# Mutating an antibody Fv against EthD

The target is the ethyl tert-butyl ether degradation protein EthD, from the Terrabacteria group.

Target sequence: MHQFIALYRQPDDEAAFMKHYTEVHTPLVQKIPGLQSLQVTRLERNPMGGAPEFFLMAVMTYPDADTFKAAMNSPENAAAGKDLMGFAAGTVTLMTGRTLR

Starting Fv, numbered sequentially along each chain: VH: EVQLVESGGGLVQPGGSLRLSCAASGFSISTYMIHWVRQAPGKGLEWVASIYARLKKTYYADSVKGRFTISADTSKNTAYLQMNSLRAEDTAVYYCARNGVGFFIFAFDYWGQGTLVTVSS VL: DIQMTQSPSSLSASVGDRVTITCRASQSVFFFFAWYQQKPGKAPKLLIYSSSSLHSGVPSRFSGSRSGTDFTLTISSLQPEDFATYYCQQGLDLPYTFGQGTKVEIK

Predicted structure:
Amino acid sequence: MHQFIALYRQPDDEAAFMKHYTEVHTPLVQKIPGLQSLQVTRLERNPMGGAPEFFLMAVMTYPDADTFKAAMNSPENAAAGKDLMGFAAGTVTLMTGRTLR
Amino acid sequence: EVQLVESGGGLVQPGGSLRLSCAASGFSISTYMIHWVRQAPGKGLEWVASIYARLKKTYYADSVKGRFTISADTSKNTAYLQMNSLRAEDTAVYYCARNGVGFFIFAFDYWGQGTLVTVSS
Amino acid sequence: DIQMTQSPSSLSASVGDRVTITCRASQSVFFFFAWYQQKPGKAPKLLIYSSSSLHSGVPSRFSGSRSGTDFTLTISSLQPEDFATYYCQQGLDLPYTFGQGTKVEIK
């Protein structure tokens, strides 16, 4: 499976960030064609001590390489990306990957 | 090699219909977004419609919604543009093009040579 | 709709000249931006995608850059085959839109 992963550092106003993420960003992501799942995890603890580097992780999963390529080049994906840059440009780190197991 | 070949252009009266074809080779049409872009004589480029056959997604410019229908036959590796209720302002060279390359990137990396549509009384 | 405004509309230059063409988007398009070259009677050819990345087979004399909503295409040393019309394009929002074109002519 192929994944698009977003890691978010702690924003200045977490309540406002989560309101926008839930009410505006999530609906845009859910319109992306070929998206198999969206998993959003609140990251709470660093087990080695101190504050975790990131407070939120979003994992978007696609079933195969061709579907992933299609989705990444879709106008729906572009709309989600535009919104992301509007509220999270300074806090988000993006990566892609594929599952090994 | 990647190729796109348009056909089906011609002269038609206002209110008439034409069907354009875009035959693809060197890649599978089902795994790329295919676009129709037109260019009126002496004018710039105007995006018309797009299809992503694998995802069953189609997109249209407002100027053609309800009149044009984009489709694909993946067994023939061919995209189509059905143009109905044609108007003089639809007169243009119609290109098909493939979307290419990368994440958060939108560019038409290969184009056909175009087919001329003339809508005139 | 996102308007793409090119400048200049046309220019005359000699072989060997440095040529600069600009394109302004009416709002941010981030990296959803491309440059195309079109010669008379031919289809457009992709030169630059993602604002600054050269498409395969494009000579290194072509370069692109972005500053906010302003995009620049530069030809460092103009060659005879570079006399053509150049178009910018945004791919962020529907409808996808092109600039009006810049015609580069021999002086």
């Amino acid at each position: 499976m192929h994944q698009f992963i977003a890691l978010y550092r702690q924003p200045d106003d977490e309540a406002a960030f989560m309101k926008h993420y839930t009410e505006v960003h999530t609906p845009l992501v859910q319109k992306i064609p070929g998206l198999q799942s969206l998993q959003v995890t609140r990251l709470e603890r660093n087990p080695m001590g101190g504050a975790p580097e990131f407070f939120l992780m979003a994992v978007m999963t696609y079933p195969d390489a061709d579907t992933f390529k299609a989705a990444m080049n879709s106008p729906e994906n572009a709309a989600a990306g535009k919104d992301l840059m509007g509220f999270a440009a300074g806090t988000v780190t993006l990566m892609t990957g594929r599952t090994l197991r | 090699e990647v190729q796109l070949v348009e056909s089906g252009g011609g002269l038609v009266q206002p209110g008439g219909s034409l069907r354009l074809s875009c035959a693809a080779s060197g890649f599978s049409i089902s795994t790329y977004m295919i676009h129709w872009v037109r260019q009126a004589p002496g004018k710039g480029l105007e995006w018309v419609a797009s299809i992503y056959a694998r995802l069953k997604k189609t997109y249209y410019a407002d100027s053609v919604k309800g009149r044009f229908t984009i489709s694909a036959d993946t067994s023939k590796n061919t995209a189509y543009l059905q143009m109905n209720s044609l108007r003089a302002e639809d007169t243009a060279v119609y290109y098909c093009a493939r979307n290419g390359v990368g994440f958060f990137i939108f560019a038409f990396d290969y184009w056909g040579q175009g087919t001329l549509v003339t809508v005139s009384s | 709709d996102i308007q793409m405004t090119q400048s200049p509309s046309s220019l005359s230059a000699s072989v060997g000249d440095r040529v600069t063409i600009t394109c302004r988007a009416s709002q941010s398009v981030f990296f959803f931006f491309a440059w195309y070259q079109q010669k008379p009677g031919k289809a457009p050819k992709l030169l630059i995608y993602s604002s600054s990345s050269l498409h395969s087979g494009v000579p290194s004399r072509f370069s692109g850059s972005r500053s906010g909503t302003d995009f620049t295409l530069t030809i460092s040393s103009l060659q005879p085959e570079d006399f053509a019309t150049y178009y910018c394009q945004q791919g962020l929002d529907l409808p996808y839109t092109f600039g009006q074109g810049t015609k580069v002519e021999i002086k």

All structures and effects on binding described here are computed predictions, not laboratory measurements.

## VH N99→L

VH N99, in CDR-H3, grazes target N73. Which is predicted to bind more tightly, the leucine candidate or its parent, the best design so far? The parent is. The candidate cannot be placed reliably on the target, so its contacts offer no explanation.

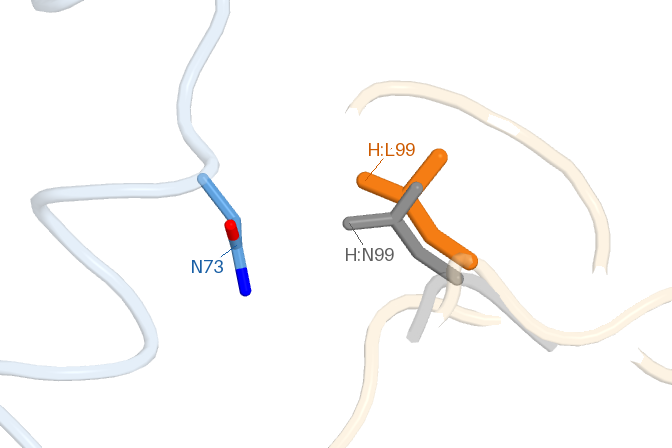
VH N99→L beside target N73, with the old side chain gray, the new one orange and the target blue. Here and below, any dashes link polar atoms that lie close in one sampled model; the text goes by what most predictions agree on, which may be fewer bonds.

## VH Y52→L

VH Y52, in CDR-H2, rests against target A70. Does leucine outperform it? Yes, by a wide predicted margin, and this candidate becomes the parent. Leucine touches target A70 and S74, while VH L55 gains target A71, VH N99 hydrogen-bonds to target N73, and VL F31 reaches target M85. Removing the bulky ring may let the whole Fv settle closer.

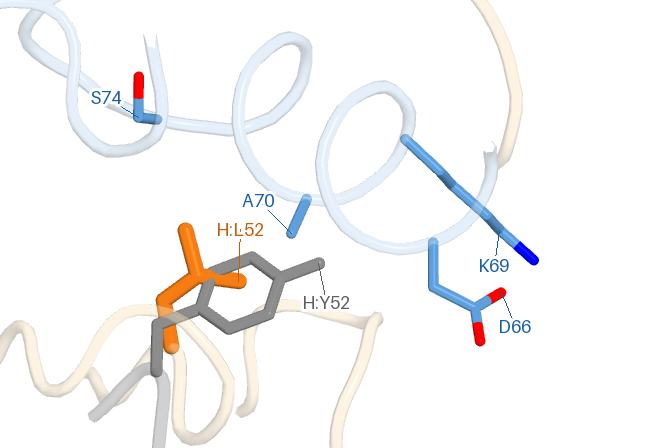
VH Y52→L with target D66, K69, A70 and S74.

## VH M33→S

VH M33, in CDR-H1, lies against target P75. Does serine raise affinity? No, predicted affinity is about unchanged, and methionine stays. Serine only brushes target N73, and contacts elsewhere with target K69, A70 and M85 lapse, apparently at little cost.

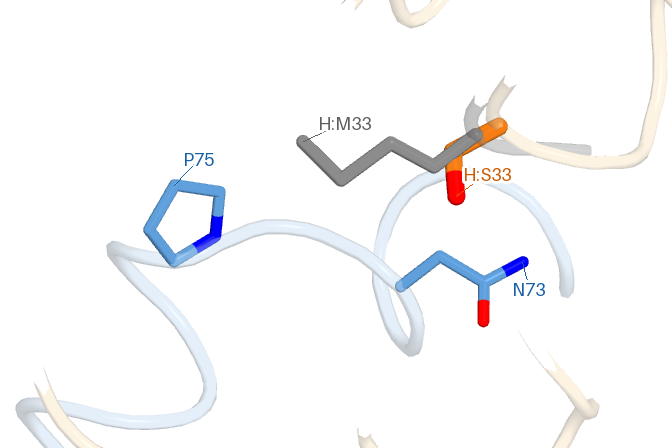
VH M33→S with target N73 and P75.

## VH F104→L/F108→L

In CDR-H3, VH F104 contacts target F4 and G81, while VH F108 has no lasting target partner. Do two leucines undermine the parent? Yes, modelled binding weakens. VH L104 merely skims target F4, M72 and N77, suggesting that the ring fills this space better, although the other mutation may share the blame.

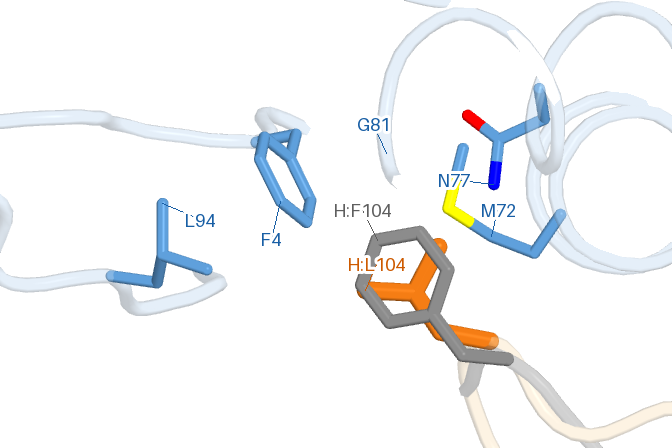
VH F104→L with target F4, M72, N77 and G81.

## VH L55→G/F103→T

VH L55 covers target P33, A70 and A71, and VH F103 meets target F68, M72 and T96. Which should bind more tightly, candidate or parent? The prediction strongly favors the parent and finds no dependable placement for the candidate. Stripping two hydrophobic patches is the likely cause, but their shares cannot be separated.

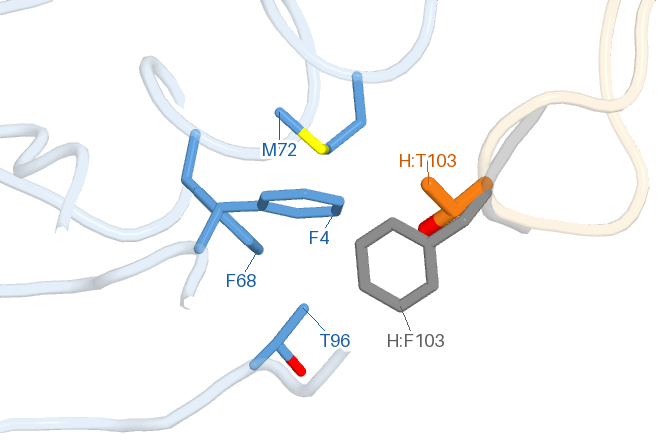
VH F103→T with target F4, F68, M72 and T96.

## VH L52→M/F104→R

VH L52 touches target A70 and S74, and VH F104 touches target F4 and G81. Is it fair to say that methionine and arginine outperform them? No, predicted binding is far weaker. Methionine adds target P33, but arginine finds no stable partner, and packing elsewhere on target A71, T96 and M85 disappears. A charge probably suits the surface around target F4 poorly, though it is not tested alone.

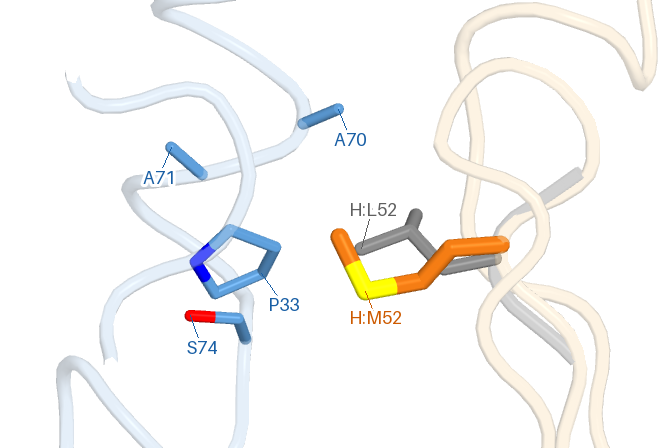
VH L52→M with target P33, A70, A71 and S74.

## VH F106→Y / VL Q27→D

VH F106, in CDR-H3, sits against target N73, S74 and A78, while VL Q27 grazes target K82. Is this pair a gain in affinity? Yes, predicted affinity improves, and both mutations carry forward.

Tyrosine keeps the ring's packing and adds hydrogen bonds to target N77 and the backbone of target M72, S74 and A78, although VH N99 loses its bond to target N73. VL D27 makes no lasting contact. The new hydroxyl is therefore the likelier contributor, but no candidate isolates it.

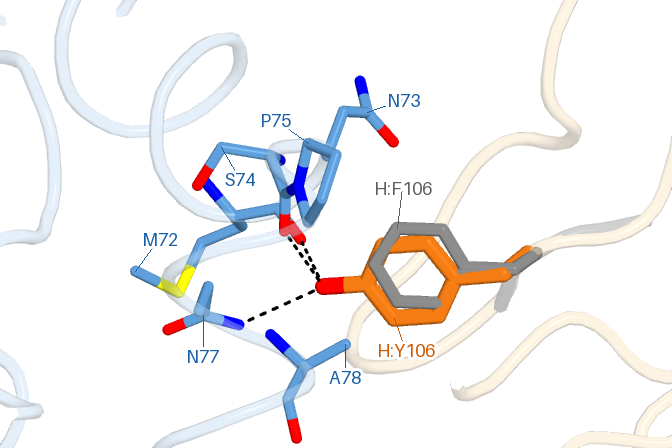
VH F106→Y with target M72, N73, S74, N77 and A78.

## VH L55→Q / VL L94→I

VH L55 covers target P33, A70 and A71, and VL L94 meets target P75. Do these mutations undermine the parent? Yes, computed binding falls. Isoleucine retains target P75. Glutamine keeps target P33 and bonds to the backbone of target T67, but gives up both alanines. The hydrogen bond may not repay the lost nonpolar packing.

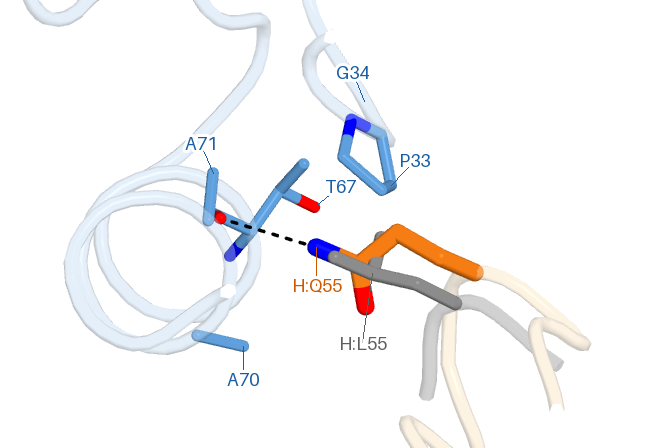
VH L55→Q with target P33, T67, A70 and A71.

## VH N99→R

VH N99 now only brushes target N73. Which binds more tightly, the arginine candidate or the parent? Neither; they look equivalent in the prediction, and asparagine stays. Arginine skims target N73, S74 and A78. The VH G100 backbone gains a bond to target N73 while VH Y106 loses some contacts, so the changes may cancel.

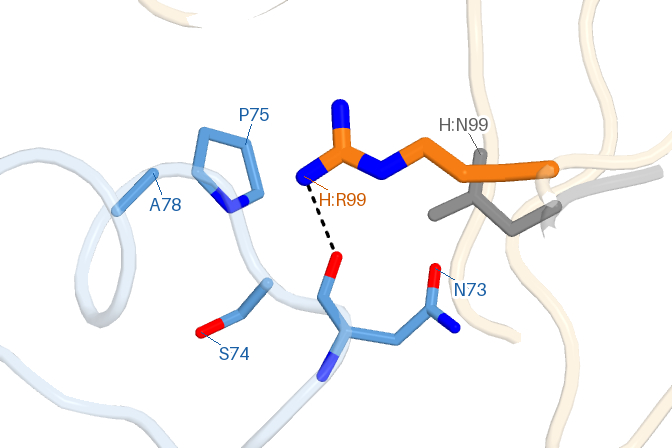
VH N99→R with target N73, S74, P75 and A78.

## VH R54→Y

VH R54, in CDR-H2, forms a salt bridge with target D64, leans on target D66 and hydrogen-bonds to target T67. Does tyrosine outperform it? No, it is predicted to underperform. The ring lies against target D66, T67 and A70 but makes neither polar link. This acidic patch seems to prefer arginine.

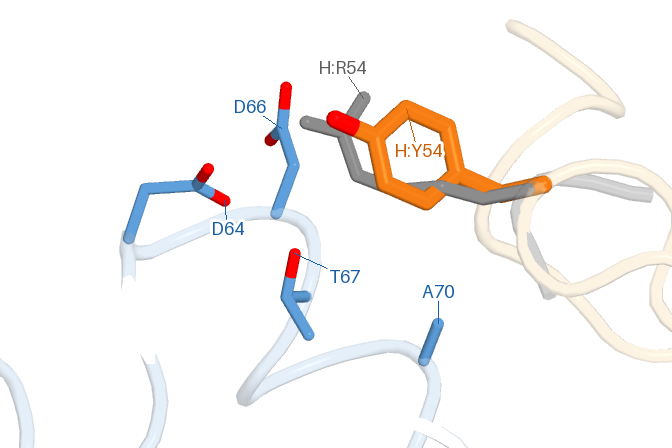
VH R54→Y with target D64, D66, T67 and A70.

## VH N99→W / VL D93→Y

VH N99 lightly touches target N73, and VL D93, in CDR-L3, pairs its charge with target K82. Do two aromatics bring a gain? No, they reduce predicted affinity. Tryptophan packs against target N73, tyrosine hydrogen-bonds to target K82, and VH Y32 loses its bond to target K69. Giving up the salt bridge plausibly hurts, as might tryptophan's bulk.

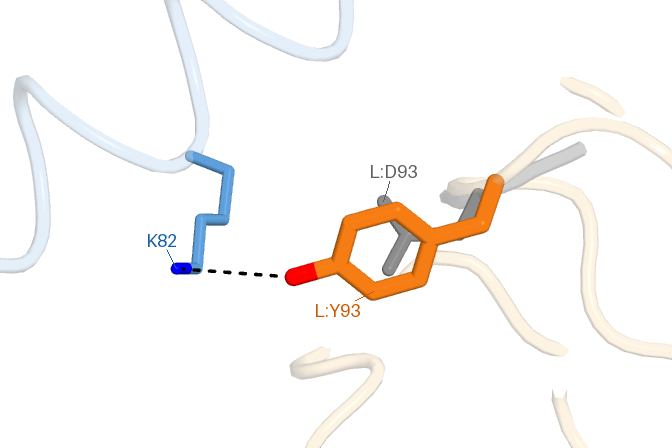
VL D93→Y with target K82.

## VH Y59→E/N99→F

VH Y59 lies across target P75 and E76, hydrogen-bonding to the latter, and VH N99 grazes target N73. Does this pair undermine the parent? Yes, severely in the prediction, which yields no trustworthy bound arrangement. Glutamate may repel target E76, and phenylalanine may be unwelcome beside polar target N73.

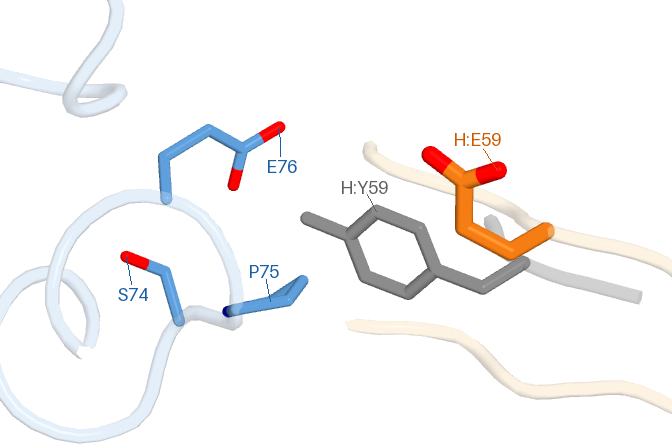
VH Y59→E with target S74, P75 and E76.

## VH L55→W / VL F32→W

VH L55 contacts target P33, A70 and A71, while VL F32, in CDR-L1, has no steady partner in this parent. Which is expected to bind more tightly, the parent or the candidate with two tryptophans? The candidate is, and it becomes the parent.

VH W55 keeps leucine's contacts and adds target G34 and T67, while VL W32 reaches target G81 and M85. Broad rings can lie close against glycine and alanine, which may outweigh losses elsewhere, including the salt bridge from VH R54 to target D64. Either mutation, or both, could supply the gain.

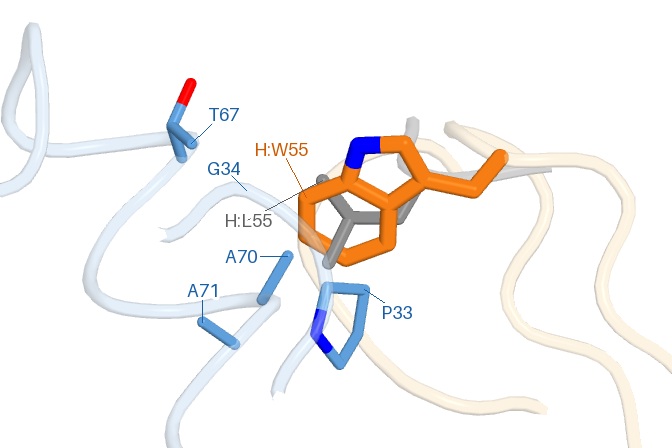
VH L55→W with target P33, G34, T67, A70 and A71.

## VH W55→F

VH W55 spans target P33, G34, T67, A70 and A71. Would phenylalanine outperform it? No, modelled performance is on par, and tryptophan stays. Phenylalanine reaches the same residues, suggesting that the smaller ring is enough.

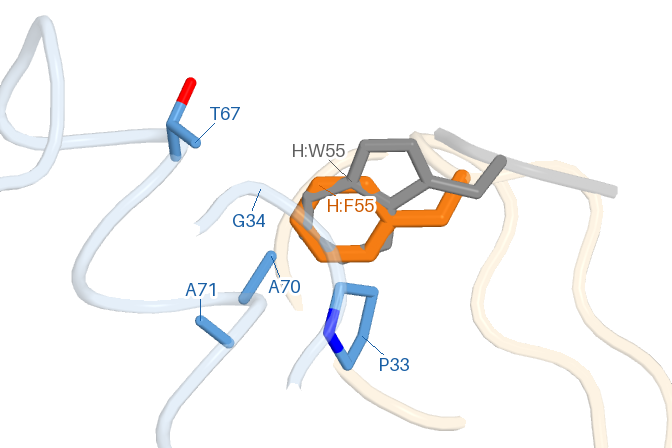
VH W55→F with target P33, G34, T67, A70 and A71.

## VL F30→Q

VL F30 rests on target M85. Does glutamine improve affinity? No, it lowers predicted affinity. Glutamine still touches that methionine, but VL W32 no longer does. The CDR-L1 aromatics may work as a cluster that a polar member loosens.

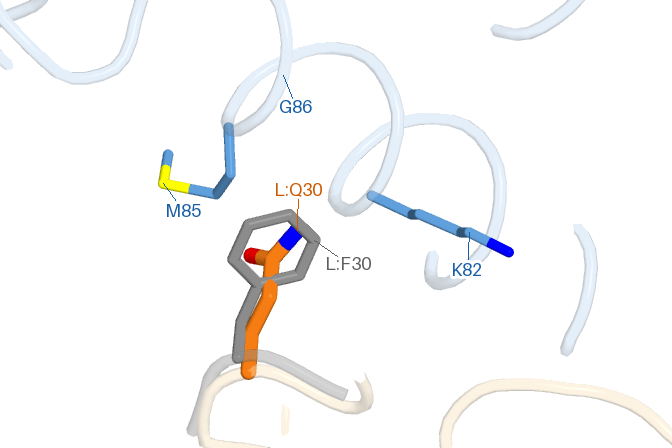
VL F30→Q with target K82, M85 and G86.

## VL L92→D

VL L92, in CDR-L3, nestles against target A78 and K82. Does aspartate undermine what the parent does well? Yes, predicted binding drops sharply. Aspartate only skims target A78, A79 and K82. VL W32 loses target G81 and M85, and VH Y106 loses its bond to the backbone of target A78. Despite the nearby lysine, this position appears to need nonpolar bulk.

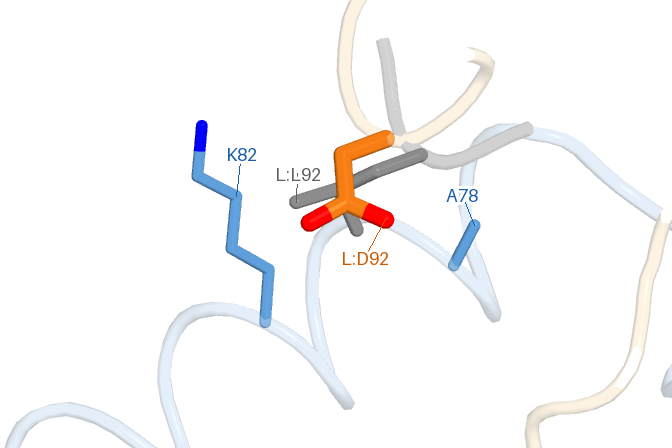
VL L92→D with target A78 and K82.

## VH W55→F / VL G91→S

VH W55 covers the patch around target P33 and A70, while VL G91 has no regular target contact. Which binds more tightly, candidate or parent? The prediction rates them about equal, so the parent remains. Phenylalanine covers the same patch and serine finds no target partner. VH R54 regains its polar links to target D64 and T67 without evident net benefit.

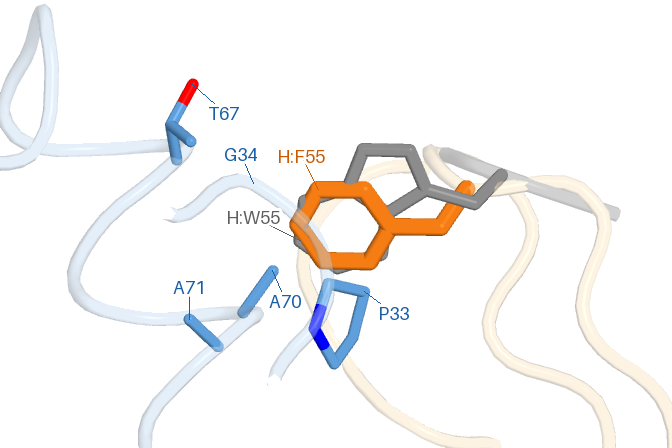
VH W55→F with target P33, G34, T67, A70 and A71.

## VH L52→Q/K57→E

VH L52 touches target S74, while VH K57 leans on target P33 and forms a salt bridge with target E76. Does this candidate outperform the parent? No, it is predicted to do far worse and cannot be positioned with confidence. Reversing the charge beside target E76 is a plausible cause, though glutamine may contribute.

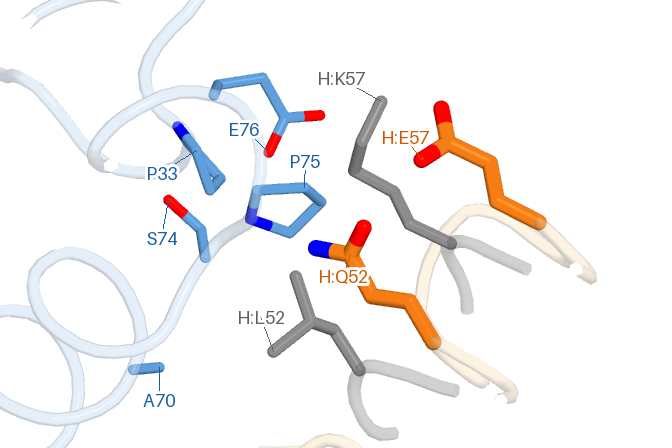
VH L52→Q/K57→E with target P33, A70, S74, P75 and E76.

## The resulting design

The best design carries VH Y52→L/L55→W/F106→Y and VL Q27→D/F32→W. It is predicted to bind far better than the start, with a confidently modelled interface.

Final sequence: VH: EVQLVESGGGLVQPGGSLRLSCAASGFSISTYMIHWVRQAPGKGLEWVASILARWKKTYYADSVKGRFTISADTSKNTAYLQMNSLRAEDTAVYYCARNGVGFFIYAFDYWGQGTLVTVSS VL: DIQMTQSPSSLSASVGDRVTITCRASDSVFFWFAWYQQKPGKAPKLLIYSSSSLHSGVPSRFSGSRSGTDFTLTISSLQPEDFATYYCQQGLDLPYTFGQGTKVEIK

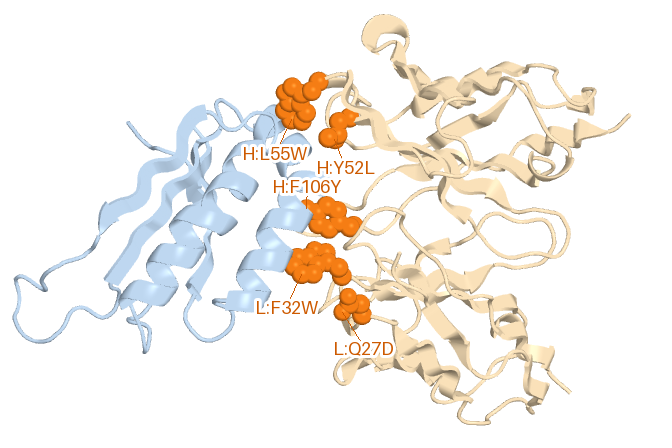
The final complex, with the target pale blue, the binder pale orange and the mutated side chains as orange spheres.

## What does EthD want from a binder?

The predictions favor broad nonpolar packing. In VH, that means leucine rather than tyrosine at 52, tryptophan or phenylalanine at 55, and phenylalanines at 103 and 104 facing target F68, M72 and F4. In VL, it means aromatics at 30 to 32 around target M85 and leucine at 92 against target A78 and K82.

They also favor polar groups with specific partners: VH Y106 bonding to target N77 and the nearby backbone, VH K57 and Y59 at target E76, VH R54 near target D64 and D66, and VL D93 at target K82. Several of these preferences, polar and nonpolar, rest on paired mutations and are less certain.

The predictions tolerate serine at VH 33 and arginine at VH 99. They argue against hydrophobic replacements at VH 99, acidic side chains facing target E76, and small or polar replacements for the nonpolar anchors at VH 55, 103 and 104 and VL 30 and 92.